Our target is dephospho-CoA kinase from Fluviicola.

Target sequence: MTKVIGITGGIGSGKSVVSKILQLIGYPVYSSDQRAKEIMHEDQKIIQQLTSLFGNQAYLNKELNRPFIASQIFQDDSKRIQMNQIVHPAVRADFKRWTENQVSHLVFQESALLFETGNYKAFDGVILVTASEKVRLERIKLRDNLSEKEIRGRFNSQMLEEEKKKLTPFVIYNNGDVFLVPQILDLLKRI

Starting minibinder: SFLSKKSKERLSRVKKFIEEGGDSEDFDLEQLNNDFKKLLKEMEENKDNKEYRKELEEEFAKLV

Predicted starting complex, target first:
Amino acid sequence: MTKVIGITGGIGSGKSVVSKILQLIGYPVYSSDQRAKEIMHEDQKIIQQLTSLFGNQAYLNKELNRPFIASQIFQDDSKRIQMNQIVHPAVRADFKRWTENQVSHLVFQESALLFETGNYKAFDGVILVTASEKVRLERIKLRDNLSEKEIRGRFNSQMLEEEKKKLTPFVIYNNGDVFLVPQILDLLKRI
Amino acid sequence: SFLSKKSKERLSRVKKFIEEGGDSEDFDLEQLNNDFKKLLKEMEENKDNKEYRKELEEEFAKLV
């Protein structure tokens, strides 16, 4: 049976770098965020459902209008929930098909909010990619044009890193002062 | 330099994938897997070489 390991981390933790290193080592990695974006461009049923939910501005020139959708779901929890009810089942089905096509005994899914949603319980294990609040704040400031207040607001919407560490033995520290590759290789020996 | 020309080329491709991968299908994962395996083997063979590790840290730690 193929083991399915989640990769997660809070905003600014750098979980995508860990995912890419695992791909470089040779493991299949499924990016939930990337596949969700692709499905929203490829699947006509999903496109129709999102257009019905958000109106004709949901897409511009056949491309998903991300700023418009982001503004709509930020202001309206009902639209956010309905969008998730459209997208999450499609991603779940796509991940199942993807997993069935892999020839590896070990596959990874990169996904946000695995601990916050309780979805971590569906995995054979979960890798938490974490970094100090100071490091994450600095990374987000450099990447996004957000104030410290806005960034701390986003931190407050997520589970505390210390609480996440209690839920998995598999933690990778991405503070920038310790190499990621040795941590990943050591962790792979324990999975 | 303690890194060979080939190793610098492999490192450059790996660094680009880490920085830019995930939004594009232009990357050759088979080549990247091979590049990375060769870099890992070189790292293990040179783990006691302080100057090699220093040069590698300067090039690789900037990205990961």
């Amino acid at each position: 049976m193929t083991k399915v390991i989640g990769i997660t981390g809070g905003i600014g933790s750098g979980k995508s770098v860990v995912s890419k290193i695992l791909q470089l080592i040779g493991y299949p990695v499924y990016s939930s965020d990337q596949r969700a974006k692709e499905i929203m461009h490829e699947d006509q049923k999903i496109i129709q459902q999102l257009t019905s939910l958000f109106g004709n501005q949901a897409y511009l020139n056949k491309e998903l209008n991300r700023p418009f959708i982001a503004s709509q779901i930020f202001q309206d929890d009902s639209k956010r929930i309905q969008m998730n009810q459209i997208v999450h089942p499609a991603v779940r089905a796509d991940f199942k098909r993807w997993t069935e096509n892999q020839v590896s005994h070990l596959v990874f899914q990169e996904s946000a909010l695995l601990f916050e949603t309780g979805n971590y319980k569906a995995f054979d294990g979960v890798i938490l990619v974490t970094a100090s609040e100071k490091v994450r704040l600095e990374r987000i400031k450099l990447r996004d044009n957000l104030s410290e207040k806005e960034i701390r607001g986003r931190f407050n919407s997520q589970m505390l890193e210390e609480e996440k560490k209690k839920l998995t033995p598999f933690v990778i520290y991405n503070n920038g002062d310790v190499f990621l590759v040795p941590q990943i290789l050591d962790l792979l020996k324990r999975i | 330099s303690f890194l060979s020309k080939k190793s610098k080329e492999r490192l450059s491709r790996v660094k680009k994938f880490i920085e830019e991968g995930g939004d594009s299908e232009d990357f050759d994962l088979e080549q990247l897997n091979n590049d990375f395996k060769k870099l890992l083997k070189e790292m293990e063979e040179n783990k006691d070489n302080k100057e090699y590790r220093k040069e590698l840290e300067e090039e690789f730690a900037k990205l990961v």

All structures and binding outcomes here are model predictions, so experiments might tell a different story.

Our first mutant combines E25H, L32F and E57A, which together likely disfavor complex formation to a large degree. In the starting binder, L32 on helix 2 rests against the target's L24, E57 on helix 3 lies against the target's F179, and E25 sits in a loop with no lasting contact. The mutant cannot be placed reliably on the target, so we have no new contacts to read. Crowding at 32 or lost reach at 57 could each be responsible. The starting design remains the running best.

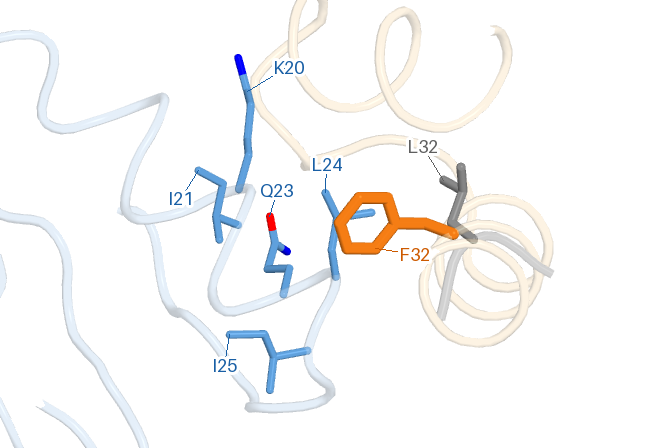
L32F overlaid on the earlier pose near target K20, I21 and L24, with the old side chain gray, the new one orange and target residues blue. The close-ups each come from a single predicted structure, whose polar contacts are dashed; the text goes by what most predictions agree on, which may be fewer bonds.

Now take F36R alone. Following this mutation, the target is predicted to be bound far worse than by the running best. The binder's F36, on helix 2, nestles among the target's I21, L24, I25 and V181, all of them hydrophobic. With arginine there, no convincing binding mode emerges. Presumably this patch cannot repay the cost of pulling a charged group out of water. We keep the phenylalanine.

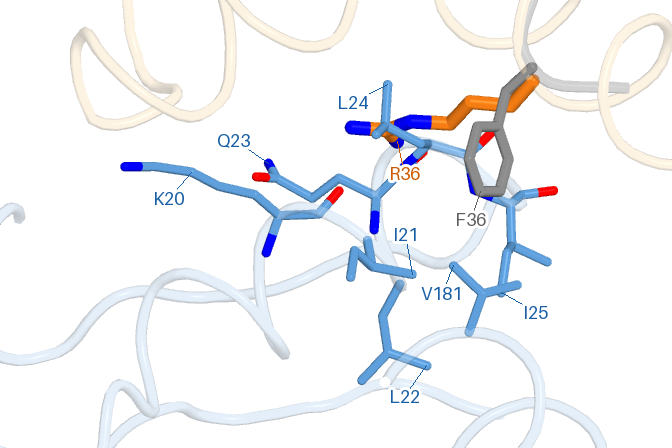
F36R overlaid on the earlier pose, with target I21, L24, I25 and V181.

The binder with F17S, L40Y and V64W should bind the target much less avidly than the running best. Its original F17, on helix 1, leans on the target's K20, Q23 and L24, and serine would remove most of that surface. The other two positions are peripheral: L40 only grazes target V181 and L185, and the terminal V64 brushes target I21, N174 and L180. The mutant's position is uncertain, and we cannot separate the loss of one ring from the addition of two others. All three mutations are dropped.

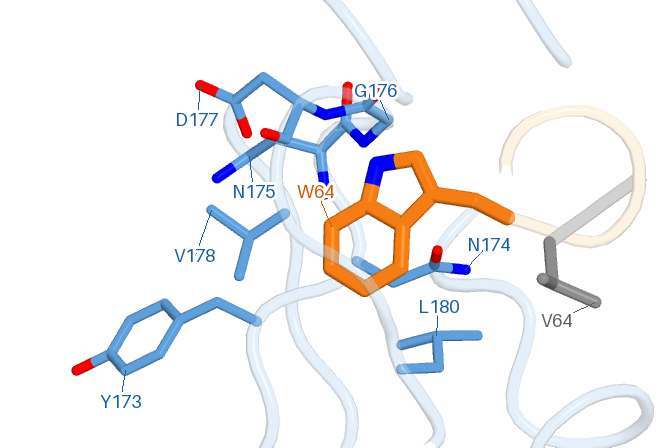
V64W overlaid on the earlier pose, near target N174, G176 and L180.

With E57D in place, predicted binding to the target is weaker than for the running best. This mutation keeps the negative charge and removes just one methylene, yet the model no longer settles on a pose. Glutamate can lay the nonpolar stem of its side chain against the ring of the target's F179. Aspartate may be too short to do that, and it is also less comfortable in a helix. E57 stays.

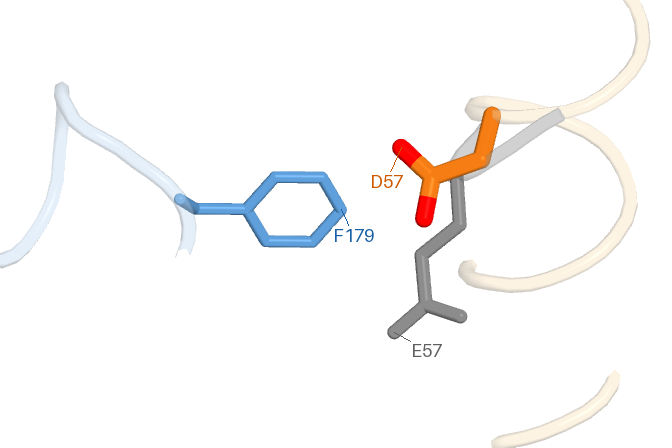
E57D overlaid on the earlier pose, beside target F179.

Next come I18W, L32F and F36W together, and predicted affinity for this variant goes down sharply. The binder's I18, on helix 1, packs against the target's V17 and L24, and its backbone forms a hydrogen bond with the target's K20. L32 and F36 touch that same L24, so we are enlarging three side chains around one target leucine. No trustworthy complex results. Overcrowding is a reasonable guess, though we cannot assign it to one position, and we carry none of these forward.

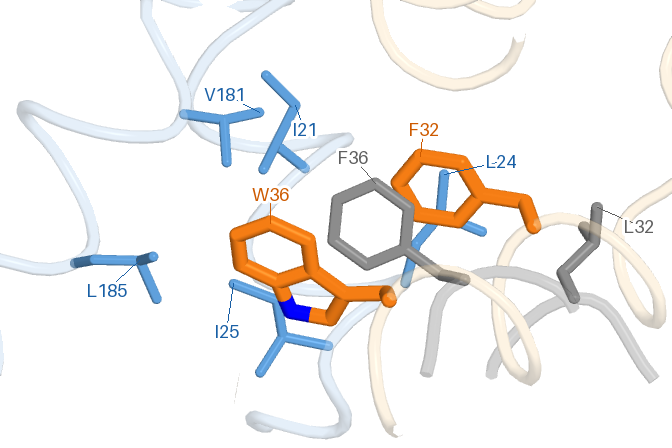
F36W and L32F, with target I21, L24, I25, V181 and L185.

If G22N, L32W and F36H are made, binding to the target is likely to be much poorer. The binder's G22 is a loop residue that just skims target K20 and Q34. The other two mutations alter the hydrophobic contact around target L24, adding a bulky indole at 32 and a smaller, more polar ring at 36. The model is unsure where this binder belongs. Any of the three could be at fault, and we stay with the starting design.

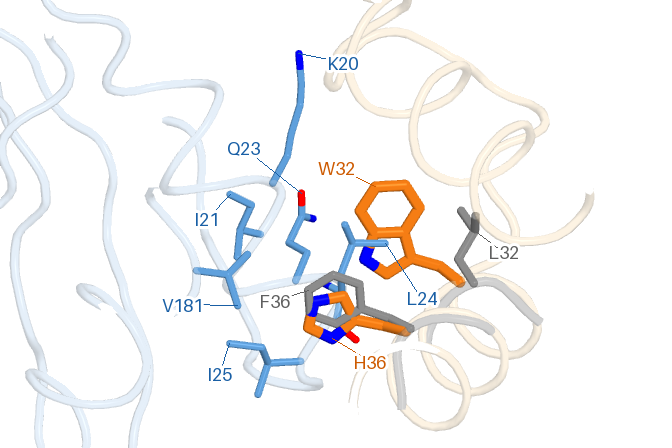
F36H and L32W overlaid on the earlier pose, with target I21, L24, I25 and V181.

What about F36W by itself? It likely disfavors complex formation, and heavily. Tryptophan is aromatic and largely nonpolar, yet the fit that phenylalanine makes with target I21, L24, I25 and V181 gives way to an uncertain pose. Set beside the arginine result, this suggests that the patch selects for shape as well as hydrophobicity. F36 is retained.

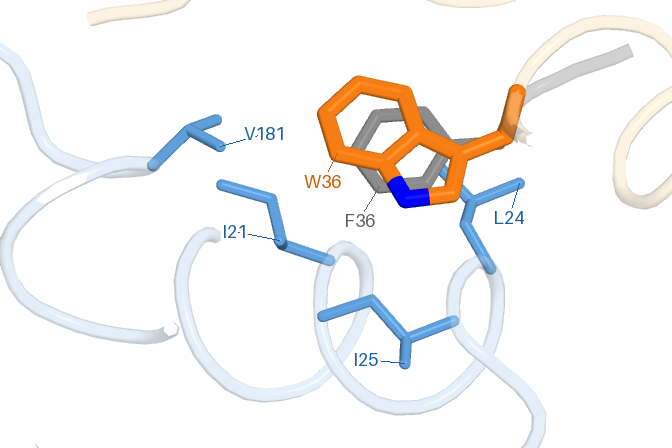
F36W, with target I21, L24, I25 and V181.

We can also isolate L32F. Following this mutation, the target is expected to be bound far worse than by the running best. Leucine packs against the target's L24, while the phenylalanine version finds no dependable placement. A broad, rigid ring may not fit here, or may disturb the binder's own packing. So L32F and F36W are each enough for a large predicted loss, and the triple mutant containing both tells us little about I18W. We keep L32.

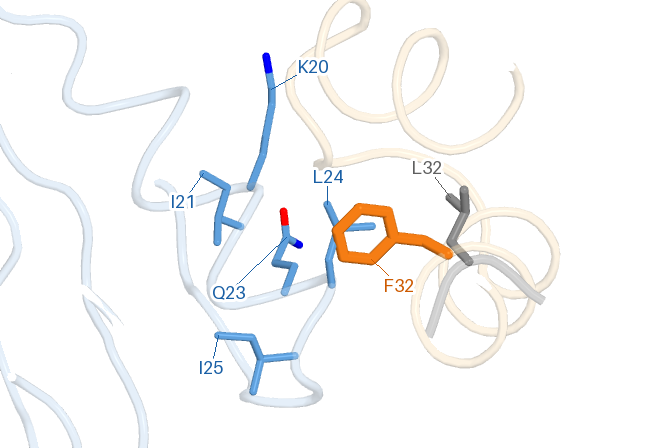
L32F overlaid on the earlier pose, near target K20, I21, Q23, L24 and I25.

The binder with G21K, D23E and F36I should bind the target far less avidly than the running best. In the binder's loop, the G21 backbone hydrogen-bonds to target K20, and D23 lightly touches target Q34. Lysine at 21 would restrict that backbone and bring a positive charge near the target's lysine. Isoleucine at 36 would stay hydrophobic but cover less of the patch than the ring does. With no reliable pose, these remain conjectures, and the mutant is set aside.

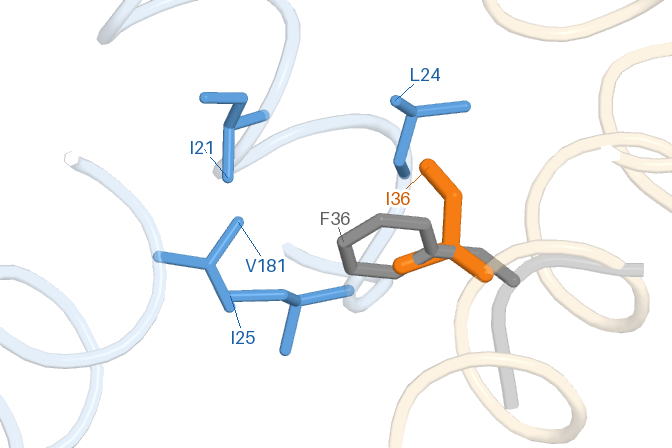
F36I overlaid on the earlier pose, with target I21, L24, I25 and V181.

With F17A, F36L and A61Y in place, computed binding is much weaker than for the running best. Here the binder gives up both of the rings that touch the target's L24. Meanwhile A61, a small helix 3 residue against target F179, becomes a large tyrosine. The complex is poorly defined. Lost hydrophobic surface is a plausible cause, but we cannot judge any one mutation from this, and none is kept.

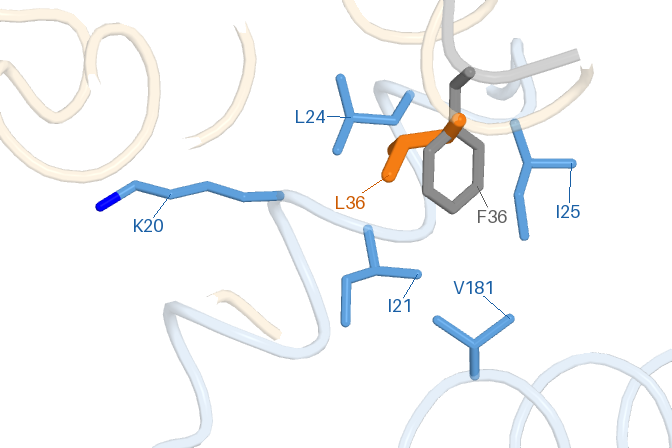
F36L overlaid on the earlier pose, with target K20, I21, L24, I25 and V181.

Now consider G22S. Predicted affinity for this variant falls steeply. The binder's G22 hardly meets target K20 and Q34, so its contacts do not explain why the serine mutant lacks a well-defined pose. Glycine can adopt backbone angles that other residues find costly, and this loop may need them. That would also fit the earlier mutant containing G22N. The glycine stays.

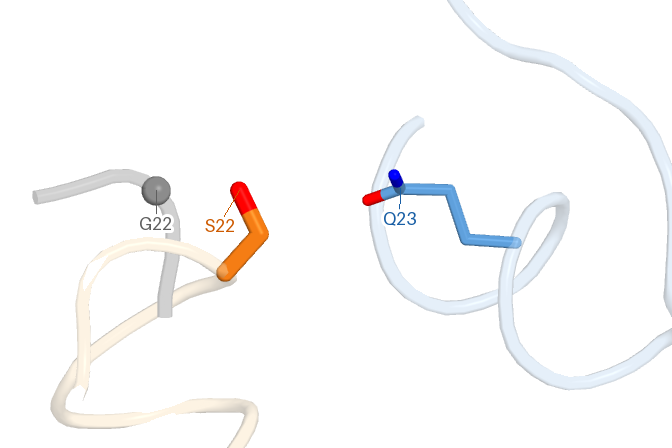
G22S overlaid on the earlier pose, near target Q23.

If F17E, G21Y and L40F are made, binding is likely to be far poorer. Glutamate replaces the binder ring that lies across target K20, Q23 and L24, tyrosine replaces the glycine whose backbone bonds to K20, and position 40 gains bulk at the edge of the interface. The model cannot place this mutant with any assurance. You might imagine E17 pairing with the target's K20, but we see no sign of such a rescue. The starting design is still the running best.

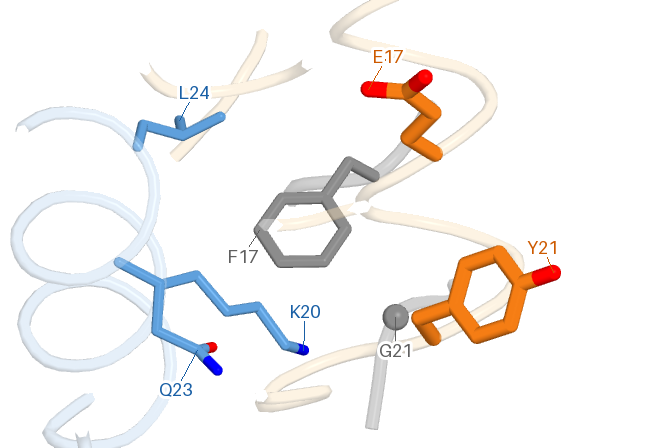
G21Y and F17E overlaid on the earlier pose, with target K20, Q23 and L24.

Moving to the binder's C-terminal end, A61K, K62I and V64M together likely favor complex formation. Position 61 gives up its contact with target F179, and the lysine finds no regular partner. Position 62, previously out of contact, now brushes target L180 with its isoleucine. And where V64 made only glancing contacts, M64 packs against F179. The long, flexible methionine may cover that ring better than the alanine at 61 did, although the credit belongs to the three as a group. This mutant becomes the running best.

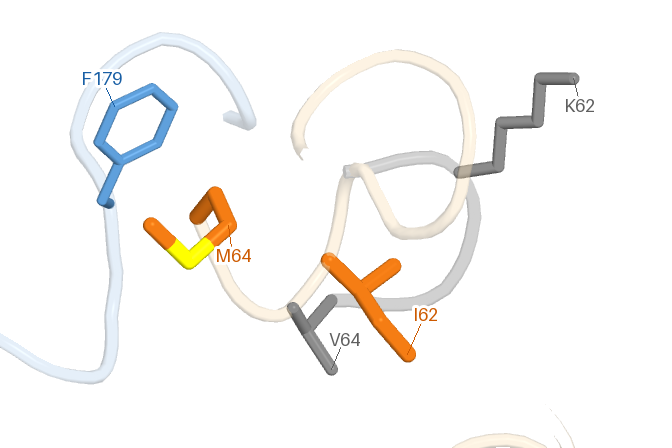
V64M and K62I beside target F179, with the old binder overlaid on the new pose.

On that background we make N33Q, following which the target is predicted to be bound better than by the running best. The binder's N33, on helix 2, hydrogen-bonds to the backbone of target Q23 and L24. Glutamine keeps the bond to Q23 and packs against L24 instead of bonding to it. Its extra methylene plausibly lets one side chain do both a polar and a nonpolar job. There is some rearrangement, since the binder's V14 and L32 stop packing on L24, but the balance is favorable and we carry N33Q forward.

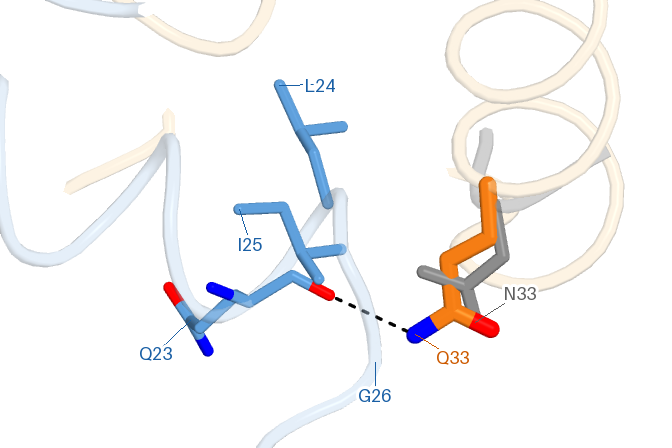
N33Q, with target Q23, L24, I25 and G26.

The binder with E57K should bind the target about as avidly as the running best. The charge is reversed, yet lysine lies against the target's F179 just as glutamate does. Recall that the shorter aspartate lowered predicted affinity, though on the starting background. Taken together, these results suggest that reach matters more here than the sign of the charge. With no clear gain, E57 stays.

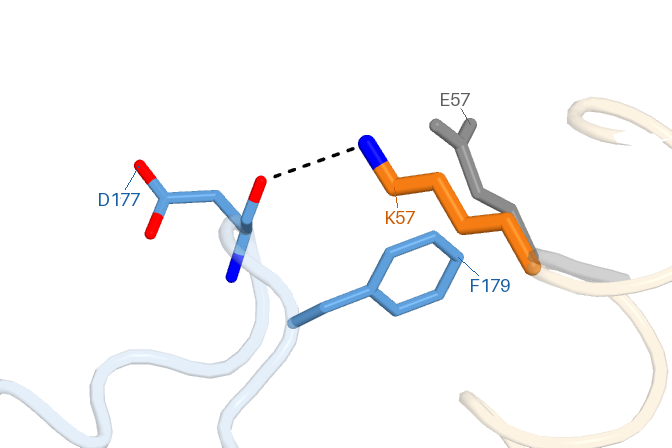
E57K, with target D177 and F179.

The best design overall carries N33Q, A61K, K62I and V64M. It is predicted to bind far better than the start, with a confidently modelled interface.

Its sequence is: SFLSKKSKERLSRVKKFIEEGGDSEDFDLEQLQNDFKKLLKEMEENKDNKEYRKELEEEFKILM

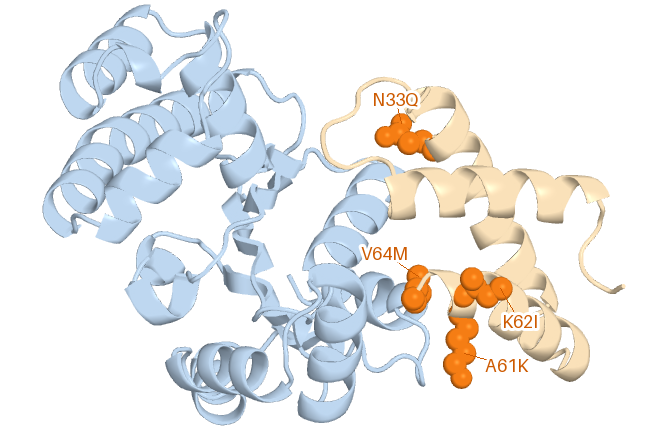
The whole final complex, with the target pale blue, the binder pale orange and the side chains that differ from the start as orange spheres.

So what does this target want from a binder? The predictions favor closely fitted hydrophobic side chains around the target's L24. Binder F36 covers target I21, L24, I25 and V181, while F17 meets K20 and L24, and I18 meets V17 and L24. The case for F36 is the clearest, since F17 and I18 were changed only in combinations. At 33, the predictions prefer glutamine, which can bond to the target's backbone while packing on L24. In the loop, binder D23 rests against target Q34.

They also favor covering the target's F179 and L180. In the final model, binder L56 and E57 pack on F179, and position 57 appears to need a long side chain, of either charge. M64, introduced along with K61 and I62, now lies against target L180, with its backbone hydrogen-bonded to target R139.

As for what to avoid, the predictions argue against arginine or tryptophan at binder position 36, an aromatic ring at 32, shortening the side chain at 57, and replacing the glycine at 22, however little it touches the target.